Side-chain changes in a nanobody directed against a phage protein

The site on this phage protein posed a problem of mixed chemistry. Aromatic and aliphatic side chains lay among acidic and basic ones, across strands, loops and a short helical stretch, so a nanobody (VHH) had to accommodate oily and charged surfaces together. All structures and binding effects described here came from computation, not from experiment.

Target sequence: MTDTAITHGELCIIAERFLRNNGFKVAFHDRFIAAVSTGEQPDALAFRNLASCLIEAKVSRSDFLADRKKRFRVNPELGMGDWRFFICEPGLISIEELPEGWGLLHVKNGRVYKVWGWPGNAVWSSRKPFKANKQAECDYMYSALRRLQIRGYLPEVYAGIPKILKEAV

Starting nanobody sequence: QVQLQESGGGLVQAGGSLRLSCAASGITISNYPMAWYRQTPGKQRERIAIIYLEGNIHYVDSVKGRFTISRDDAKNTMYLQMNSLIPEDTAVYYCNLKTNEDFKPVQFWGRGTQVTVSS

Predicted complex (target, then binder):
């Protein structure tokens, strides 16, 4: 019996949470679908002051190999994310096969490990491996804000920032 | 500038043990992933063990439970403890260190050390 592999959807949620917990306080996973002119649909995309980070979840070798053929991977200037990482279980992707500039994260027992390319805290905004397509990122963020507008929540941006209290799930 | 030197190879009988060492100079090893590879004639070099940051270790199935990768930061040295050796473990073993220069991966390799396991 082979080990049960983590699902793509689980990886996306883990990736979004990891980014939120590591300073990218505006983060989205794959359940958010935006109309972006390049057609890119990030598995996770997150923002902090002056930087963005994209994570692509891979659960199979064929999924990884197909990703490399996408237009915004062949032409990295079309892609979103100043910083770009793959996330997968150990053994699926090696450091040697990463496209130039991409990093790697492992998930083992629900915990994320920084395998390759993760910077120190002070580096995010100053030495970026990619020049992200900022128009695509604007379209992505506009789609999120537009959804809040349609649902009547955009006026919350005028309220003060409350202390956030959440029950543990 | 960065140099990796393997030692500890040799001839050993099946069932025996060896400990390989990889001494590094020109770089502090604790900041980078390091790996052991092995190669038999006519085959591609195979990664058999890797130690990532934060104690994240991975082995290929053929060596799991028999080999242990570790490193000693004070000595700037990585080790491979090889127990329960079998003739199929006969190979040249290479030390490998993975760095990132301007977001491009750069690898350093040792010269290799021969391990021969007799039946």
């Amino acid at each position: 019996m082979t080990d049960t592999a983590i699902t793509h959807g689980e990886l996306c949620i883990i990736a979004e949470r990891f980014l939120r917990n590591n300073g990218f306080k505006v983060a989205f996973h794959d359940r958010f679908i935006a109309a972006v002119s390049t057609g890119e649909q990030p598995d996770a995309l997150a923002f902090r002051n002056l930087a963005s980070c994209l994570i692509e979840a891979k659960v199979s070798r064929s999924d990884f190999l197909a990703d490399r053929k996408k237009r915004f991977r062949v032409n990295p200037e079309l892609g979103m994310g100043d910083w770009r990482f793959f996330i997968c279980e150990p053994g699926l992707i090696s450091i040697e096969e990463l496209p130039e500039g991409w990093g790697l994260l492992h998930v083992k027992n629900g915990r994320v490990y920084k395998v390759w390319g993760w910077p120190g805290n002070a580096v995010w905004s100053s030495r970026k491996p990619f020049k992200a397509n900022k128009q695509a990122e604007c379209d992505y963020m506009y789609s999120a804000l537009r959804r809040l507008q349609i649902r009547g929540y955009l006026p919350e941006v005028y309220a003060g920032i409350p202390k956030i209290l959440k029950e543990a799930v | 500038q960065v140099q990796l030197q393997e030692s500890g190879g040799g001839l050993v009988q099946a069932g025996g043990s060896l400990r390989l060492s990889c001494a590094a100079s020109g770089i502090t090893i604790s900041n980078y992933p390091m790996a052991w590879y092995r190669q038999t004639p006519g085959k591609q070099r195979e990664r058999i063990a890797i130690i990532y940051l934060e104690g994240n270790i991975h082995y290929v199935d053929s060596v799991k439970g028999r080999f242990t990768i570790s490193r000693d930061d004070a000595k700037n040295t990585m080790y491979l403890q090889m127990n329960s050796l079998i003739p199929e473990d006969t190979a040249v073993y290479y030390c490998n260190l993975k760095t990132n220069e301007d977001f491009k991966p750069v690898q350093f390799w040792g010269r290799g050390t021969q391990v021969t396991v007799s039946s």

Residues were numbered sequentially along each chain, without an antibody numbering scheme. Each design was made from, and compared with, the best so far, called the reference.

(1) K104S shortened a CDR3 lysine whose contacts were unknown, because the starting nanobody could not be placed reliably on the target. The design ranked lower, and the reference stood. Its placement was also uncertain, leaving no structural explanation.

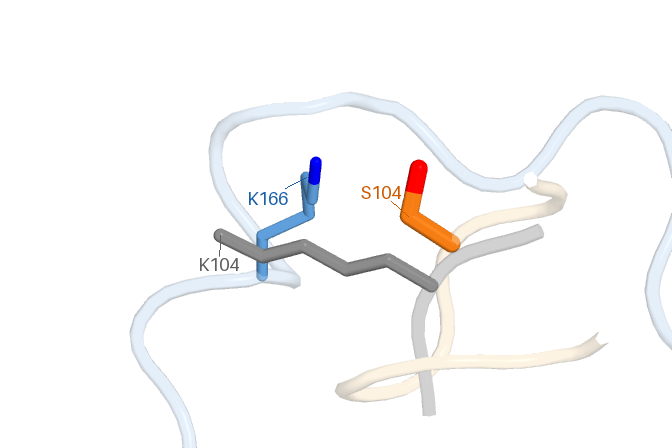
K104S near target K166, with the old binder laid onto the new pose; close-ups show the old side chain in gray, the new in orange and target residues in blue. Throughout, dashed lines are the polar contacts of just the one model drawn; some don't hold up in repeat predictions, and the text doesn't count them.

(2) Y32H replaced a CDR1 tyrosine, likewise without assignable contacts. The change was predicted to be beneficial and was carried forward. H32 made no persistent contact with the target, so the smaller ring may have acted indirectly, through the shape of the loop.

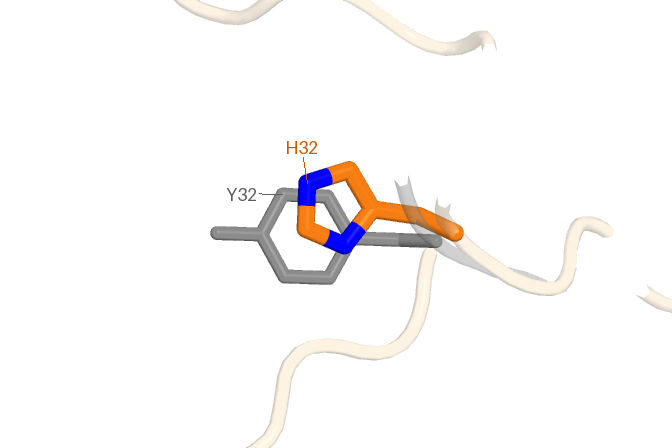
Y32H, with no target residue close enough to be drawn.

(3) T99V exchanged a hydroxyl for a methyl group at a CDR3 position that grazed target W116. This design ranked higher and became the reference. V99 touched W116 just as lightly, so the contacts did not explain the gain.

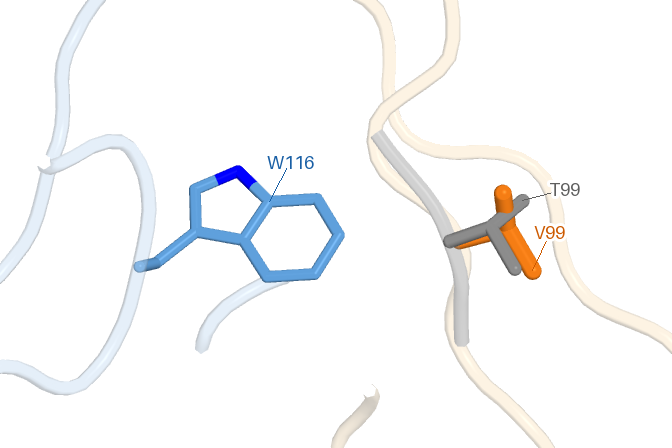
T99V beside target W116.

(4) N100T altered the next CDR3 residue, an asparagine resting against target W116. It was predicted to weaken binding greatly and was dropped. The nanobody no longer had a dependable pose. Branching close to the backbone may have disturbed the loop conformation that set the asparagine against the tryptophan.

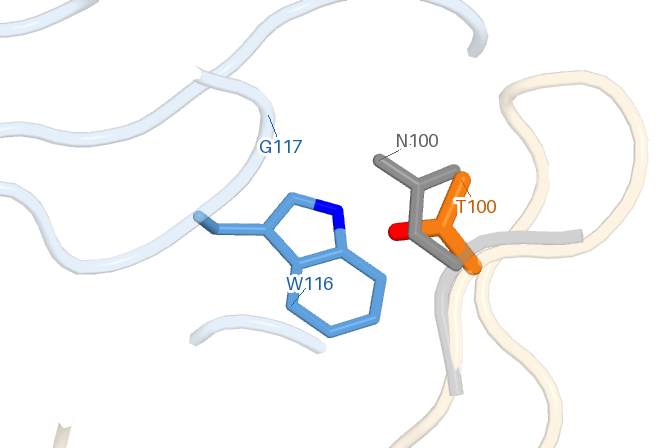
N100T with target W116 and G117.

(5) L53Y put an aromatic ring in CDR2, where leucine had brushed target K114 and V115. Predicted binding was worse, and leucine stayed. Y53 and its neighbour E54 packed on K114, and framework Y37 gained a hydrogen bond to target E96. However, the backbone hydrogen bond from binder I57 to target K108 disappeared, as did the packing of binder K98 and K104 on target E96 and E100, respectively. Accommodating the ring seemed to shift the wider interface.

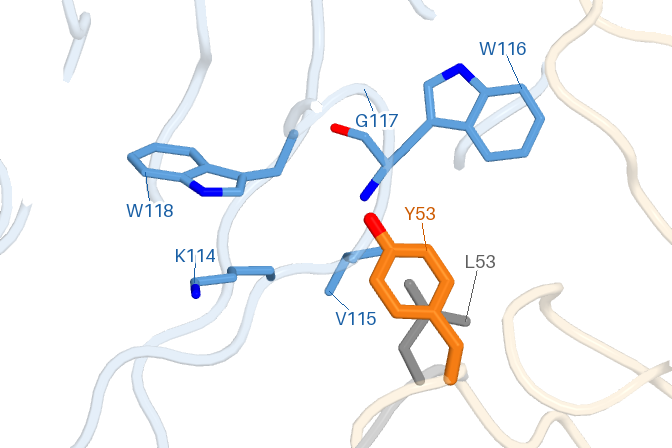
L53Y with target K114, V115, W116, G117 and W118.

(6) E54Y replaced a CDR2 glutamate that hydrogen-bonded to the backbone of target K114. The design ranked lower and was set aside. Y54 packed on K114, and binder Y37 again bonded to target E96, but the bond to the K114 backbone was gone. Packing apparently did not substitute for a well-placed acceptor.

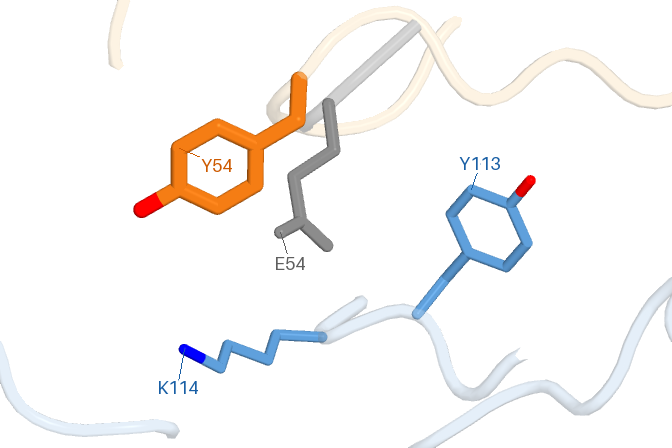
E54Y beside target Y113 and K114.

(7) L53I swapped the leucine skimming target K114 and V115 for its isomer. The change was expected to enhance affinity and joined the reference. I53 only grazed K114, while binder E54 gained packing on that lysine and binder N56 lost a hydrogen bond to target H106. The E54 packing had also appeared with L53Y, so it was not a sufficient explanation; the compact, branched isoleucine may simply have suited the loop better.

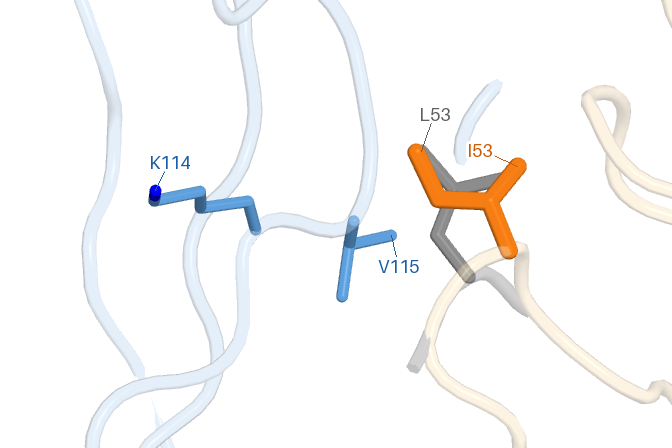
L53I beside target K114 and V115.

(8) N56D placed a negative charge on a CDR2 residue that lay against target Y113. It was predicted to be deleterious and was not kept. D56 still packed on Y113 and added a salt bridge to target K108. The cost of partly stripping water from a carboxylate may have exceeded the value of that ion pair.

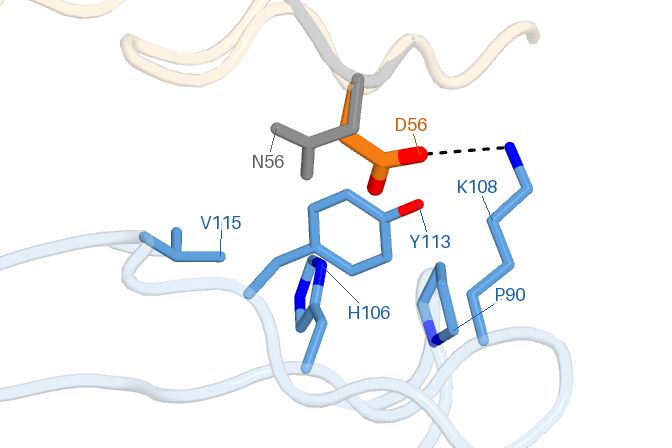
N56D among target P90, H106, K108, Y113 and V115.

(9) P33G removed the CDR1 proline ring, which packed on target I95 and W116. The design ranked far below the reference, and proline remained. No reliable pose was found. Glycine gave up both a nonpolar surface and a backbone restraint, and either loss could have been responsible.

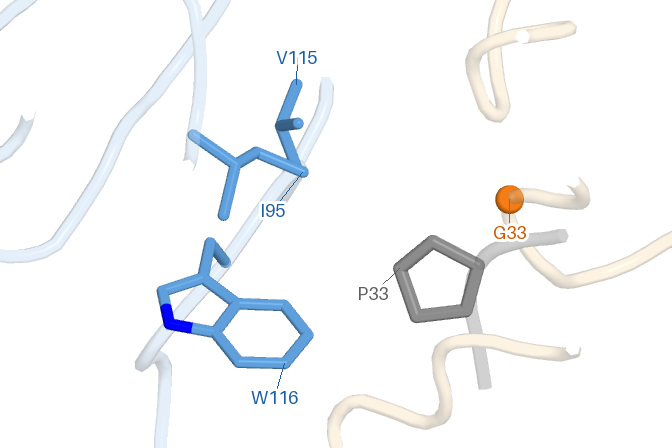
P33G with target I95, V115 and W116.

(10) E54M replaced the glutamate that now both packed on target K114 and bonded to its backbone. A large reduction in affinity was predicted, and the change was discarded. M54 packed on target Y113 and K114 without the hydrogen bond, and binder K98 lost its packing on target E96. As with tyrosine, the result suggested a need for the carboxylate, whose charge also complemented the nearby lysine.

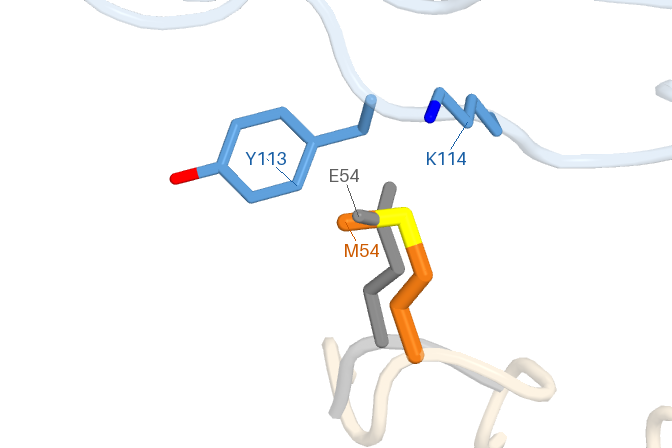
E54M beside target Y113 and K114.

(11) K104T shortened the CDR3 lysine, which in this reference packed on target E100 and formed a salt bridge with it. The design was predicted to bind worse, so lysine was retained. T104 scarcely reached E100. Threonine, like the earlier serine, lacked the length and charge for an ion pair, a plausible reason for the decline.

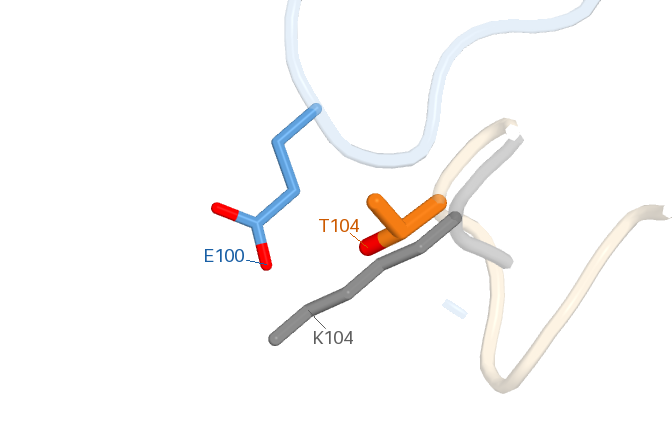
K104T beside target E100.

(12) F103Q substituted an amide for the CDR3 phenyl ring lying against target W83, R127, K128 and P129. It ranked much lower and was abandoned. Q103 hydrogen-bonded to the R127 backbone but kept packing only on P129, while binder K98 and K104 lost their packing on target E96 and E100. The ring probably anchored CDR3 among the tryptophan, the proline and the aliphatic stems of the basic residues.

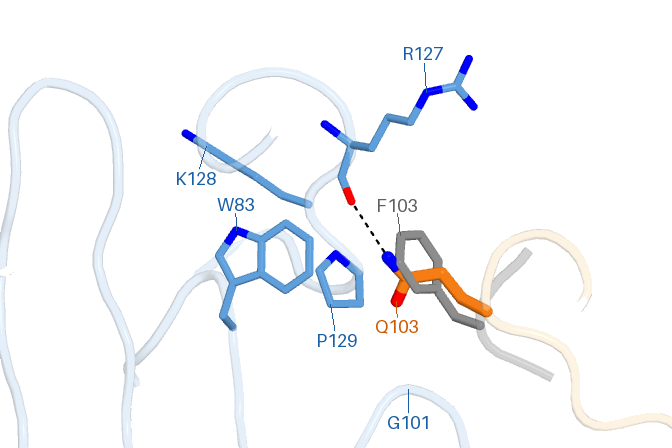
F103Q among target W83, G101, R127, K128 and P129.

(13) P105K introduced a long, basic side chain in place of a CDR3 proline that packed on target W116. The change was predicted to strengthen binding and was adopted. K105 packed on target I95 as well as W116 and hydrogen-bonded to the backbone of target I95, E96 and L98, although binder K104 lost its packing on target E100. The lysine likely served a double purpose: its methylenes covered nonpolar surface, while its ammonium group met carbonyls at the end of the short helix.

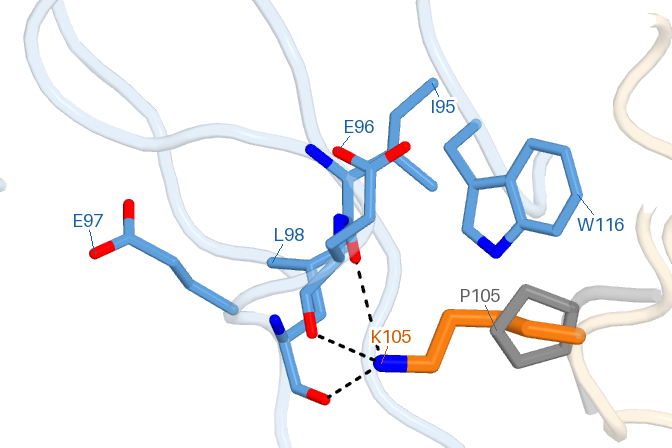
P105K with target I95, E96, E97, L98 and W116.

(14) Y52D put a small acid in place of the CDR2 tyrosine packed on target I95, H106 and V115. It was predicted to be strongly deleterious, and the reference was unchanged. The variant could not be positioned with confidence. Aspartate presumably left this largely nonpolar patch uncovered and brought an unsuitable charge to it.

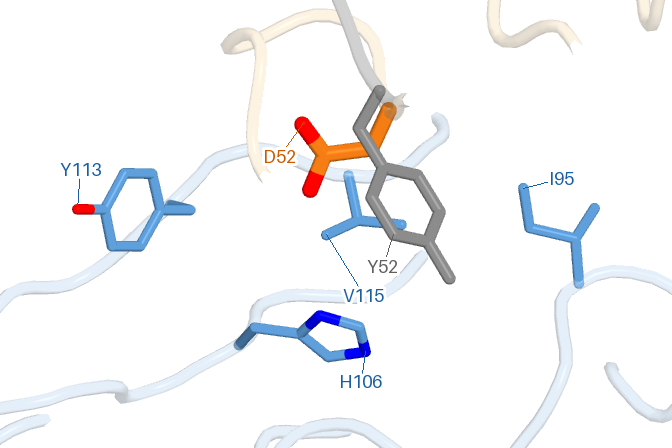
Y52D near target I95, H106, Y113 and V115, with the variant laid onto the earlier design's pose.

(15) N56V made the CDR2 residue against target Y113 nonpolar. This design ranked lower and was not carried forward. V56 packed on target P90 as well as Y113, so lost packing was not the cause. Together with N56D, the result suggested that a neutral, polar side chain suited this position.

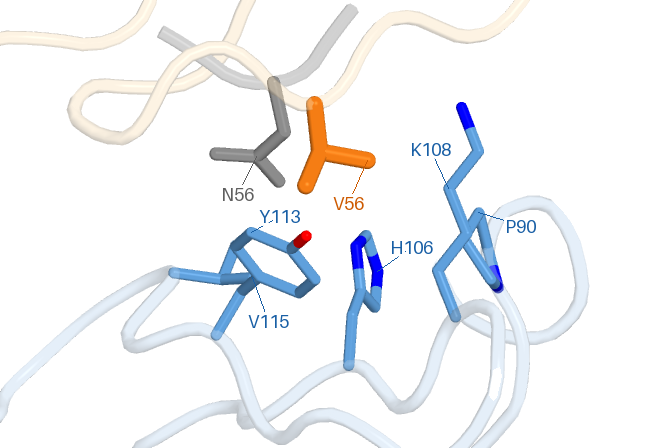
N56V among target P90, H106, K108, Y113 and V115.

(16) N100F placed an aromatic ring where the CDR3 asparagine met target W116. The change was expected to reduce affinity, and asparagine was kept. F100 packed on target W116 and G117, and framework R47 gained a salt bridge to target E96. These additions did not account for the decline, although both replacements at this position were consistent with asparagine supporting the loop's shape.

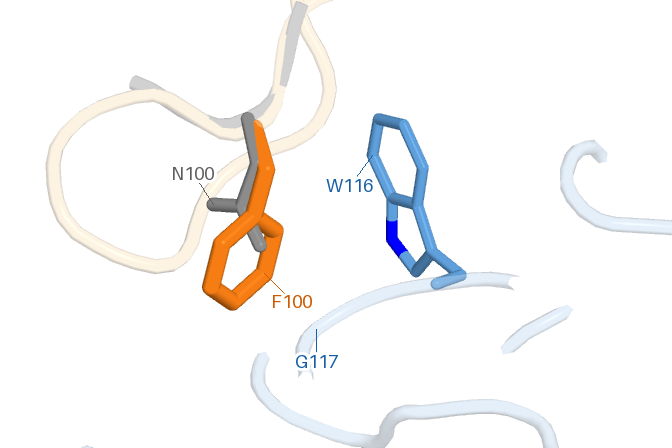
N100F beside target W116 and G117.

The best design overall was Y32H/L53I/T99V/P105K. It ranked far higher than the start and had a confidently predicted interface.

Final nanobody sequence: QVQLQESGGGLVQAGGSLRLSCAASGITISNHPMAWYRQTPGKQRERIAIIYIEGNIHYVDSVKGRFTISRDDAKNTMYLQMNSLIPEDTAVYYCNLKVNEDFKKVQFWGRGTQVTVSS

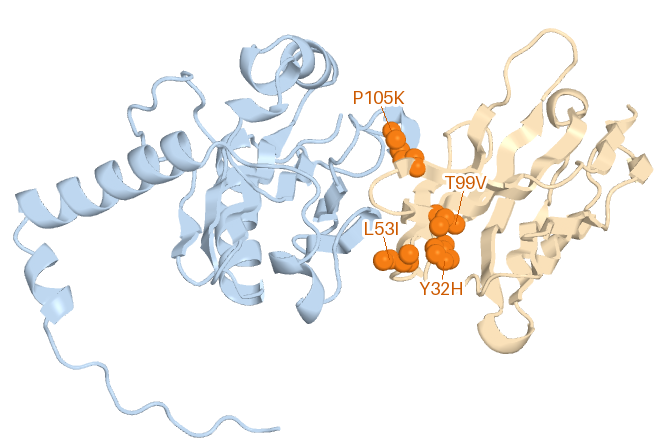
The final complex, with the target in pale blue, the binder in pale orange and side chains that differ from the start as orange spheres.

The predictions favored a binder that covered the target's nonpolar surfaces with rings: P33 on target I95 and W116, Y52 on target I95, H106 and V115, and F103 on the patch around target W83 and P129. They also favored charged groups that could bond to the target's backbone, with glutamate at binder position 54 for K114 and lysine at 105 for I95, E96 and L98. Neutral asparagines were preferred at binder positions 56 and 100, against target Y113 and W116, and lysine over small hydroxyl side chains at 104.

Further contacts, never tested by substitution, came from binder Y37 and K98 at target E96, binder D102 at target R127, and binder H58 at target P90 and G91. At binder positions with little direct contact, modest changes fared well: histidine at 32, isoleucine at 53 and valine at 99. The predictions argued against removing the rings at 33, 52 and 103, adding aromatic bulk at 53, 54 or 100, and trading the bond to the K114 backbone for packing alone.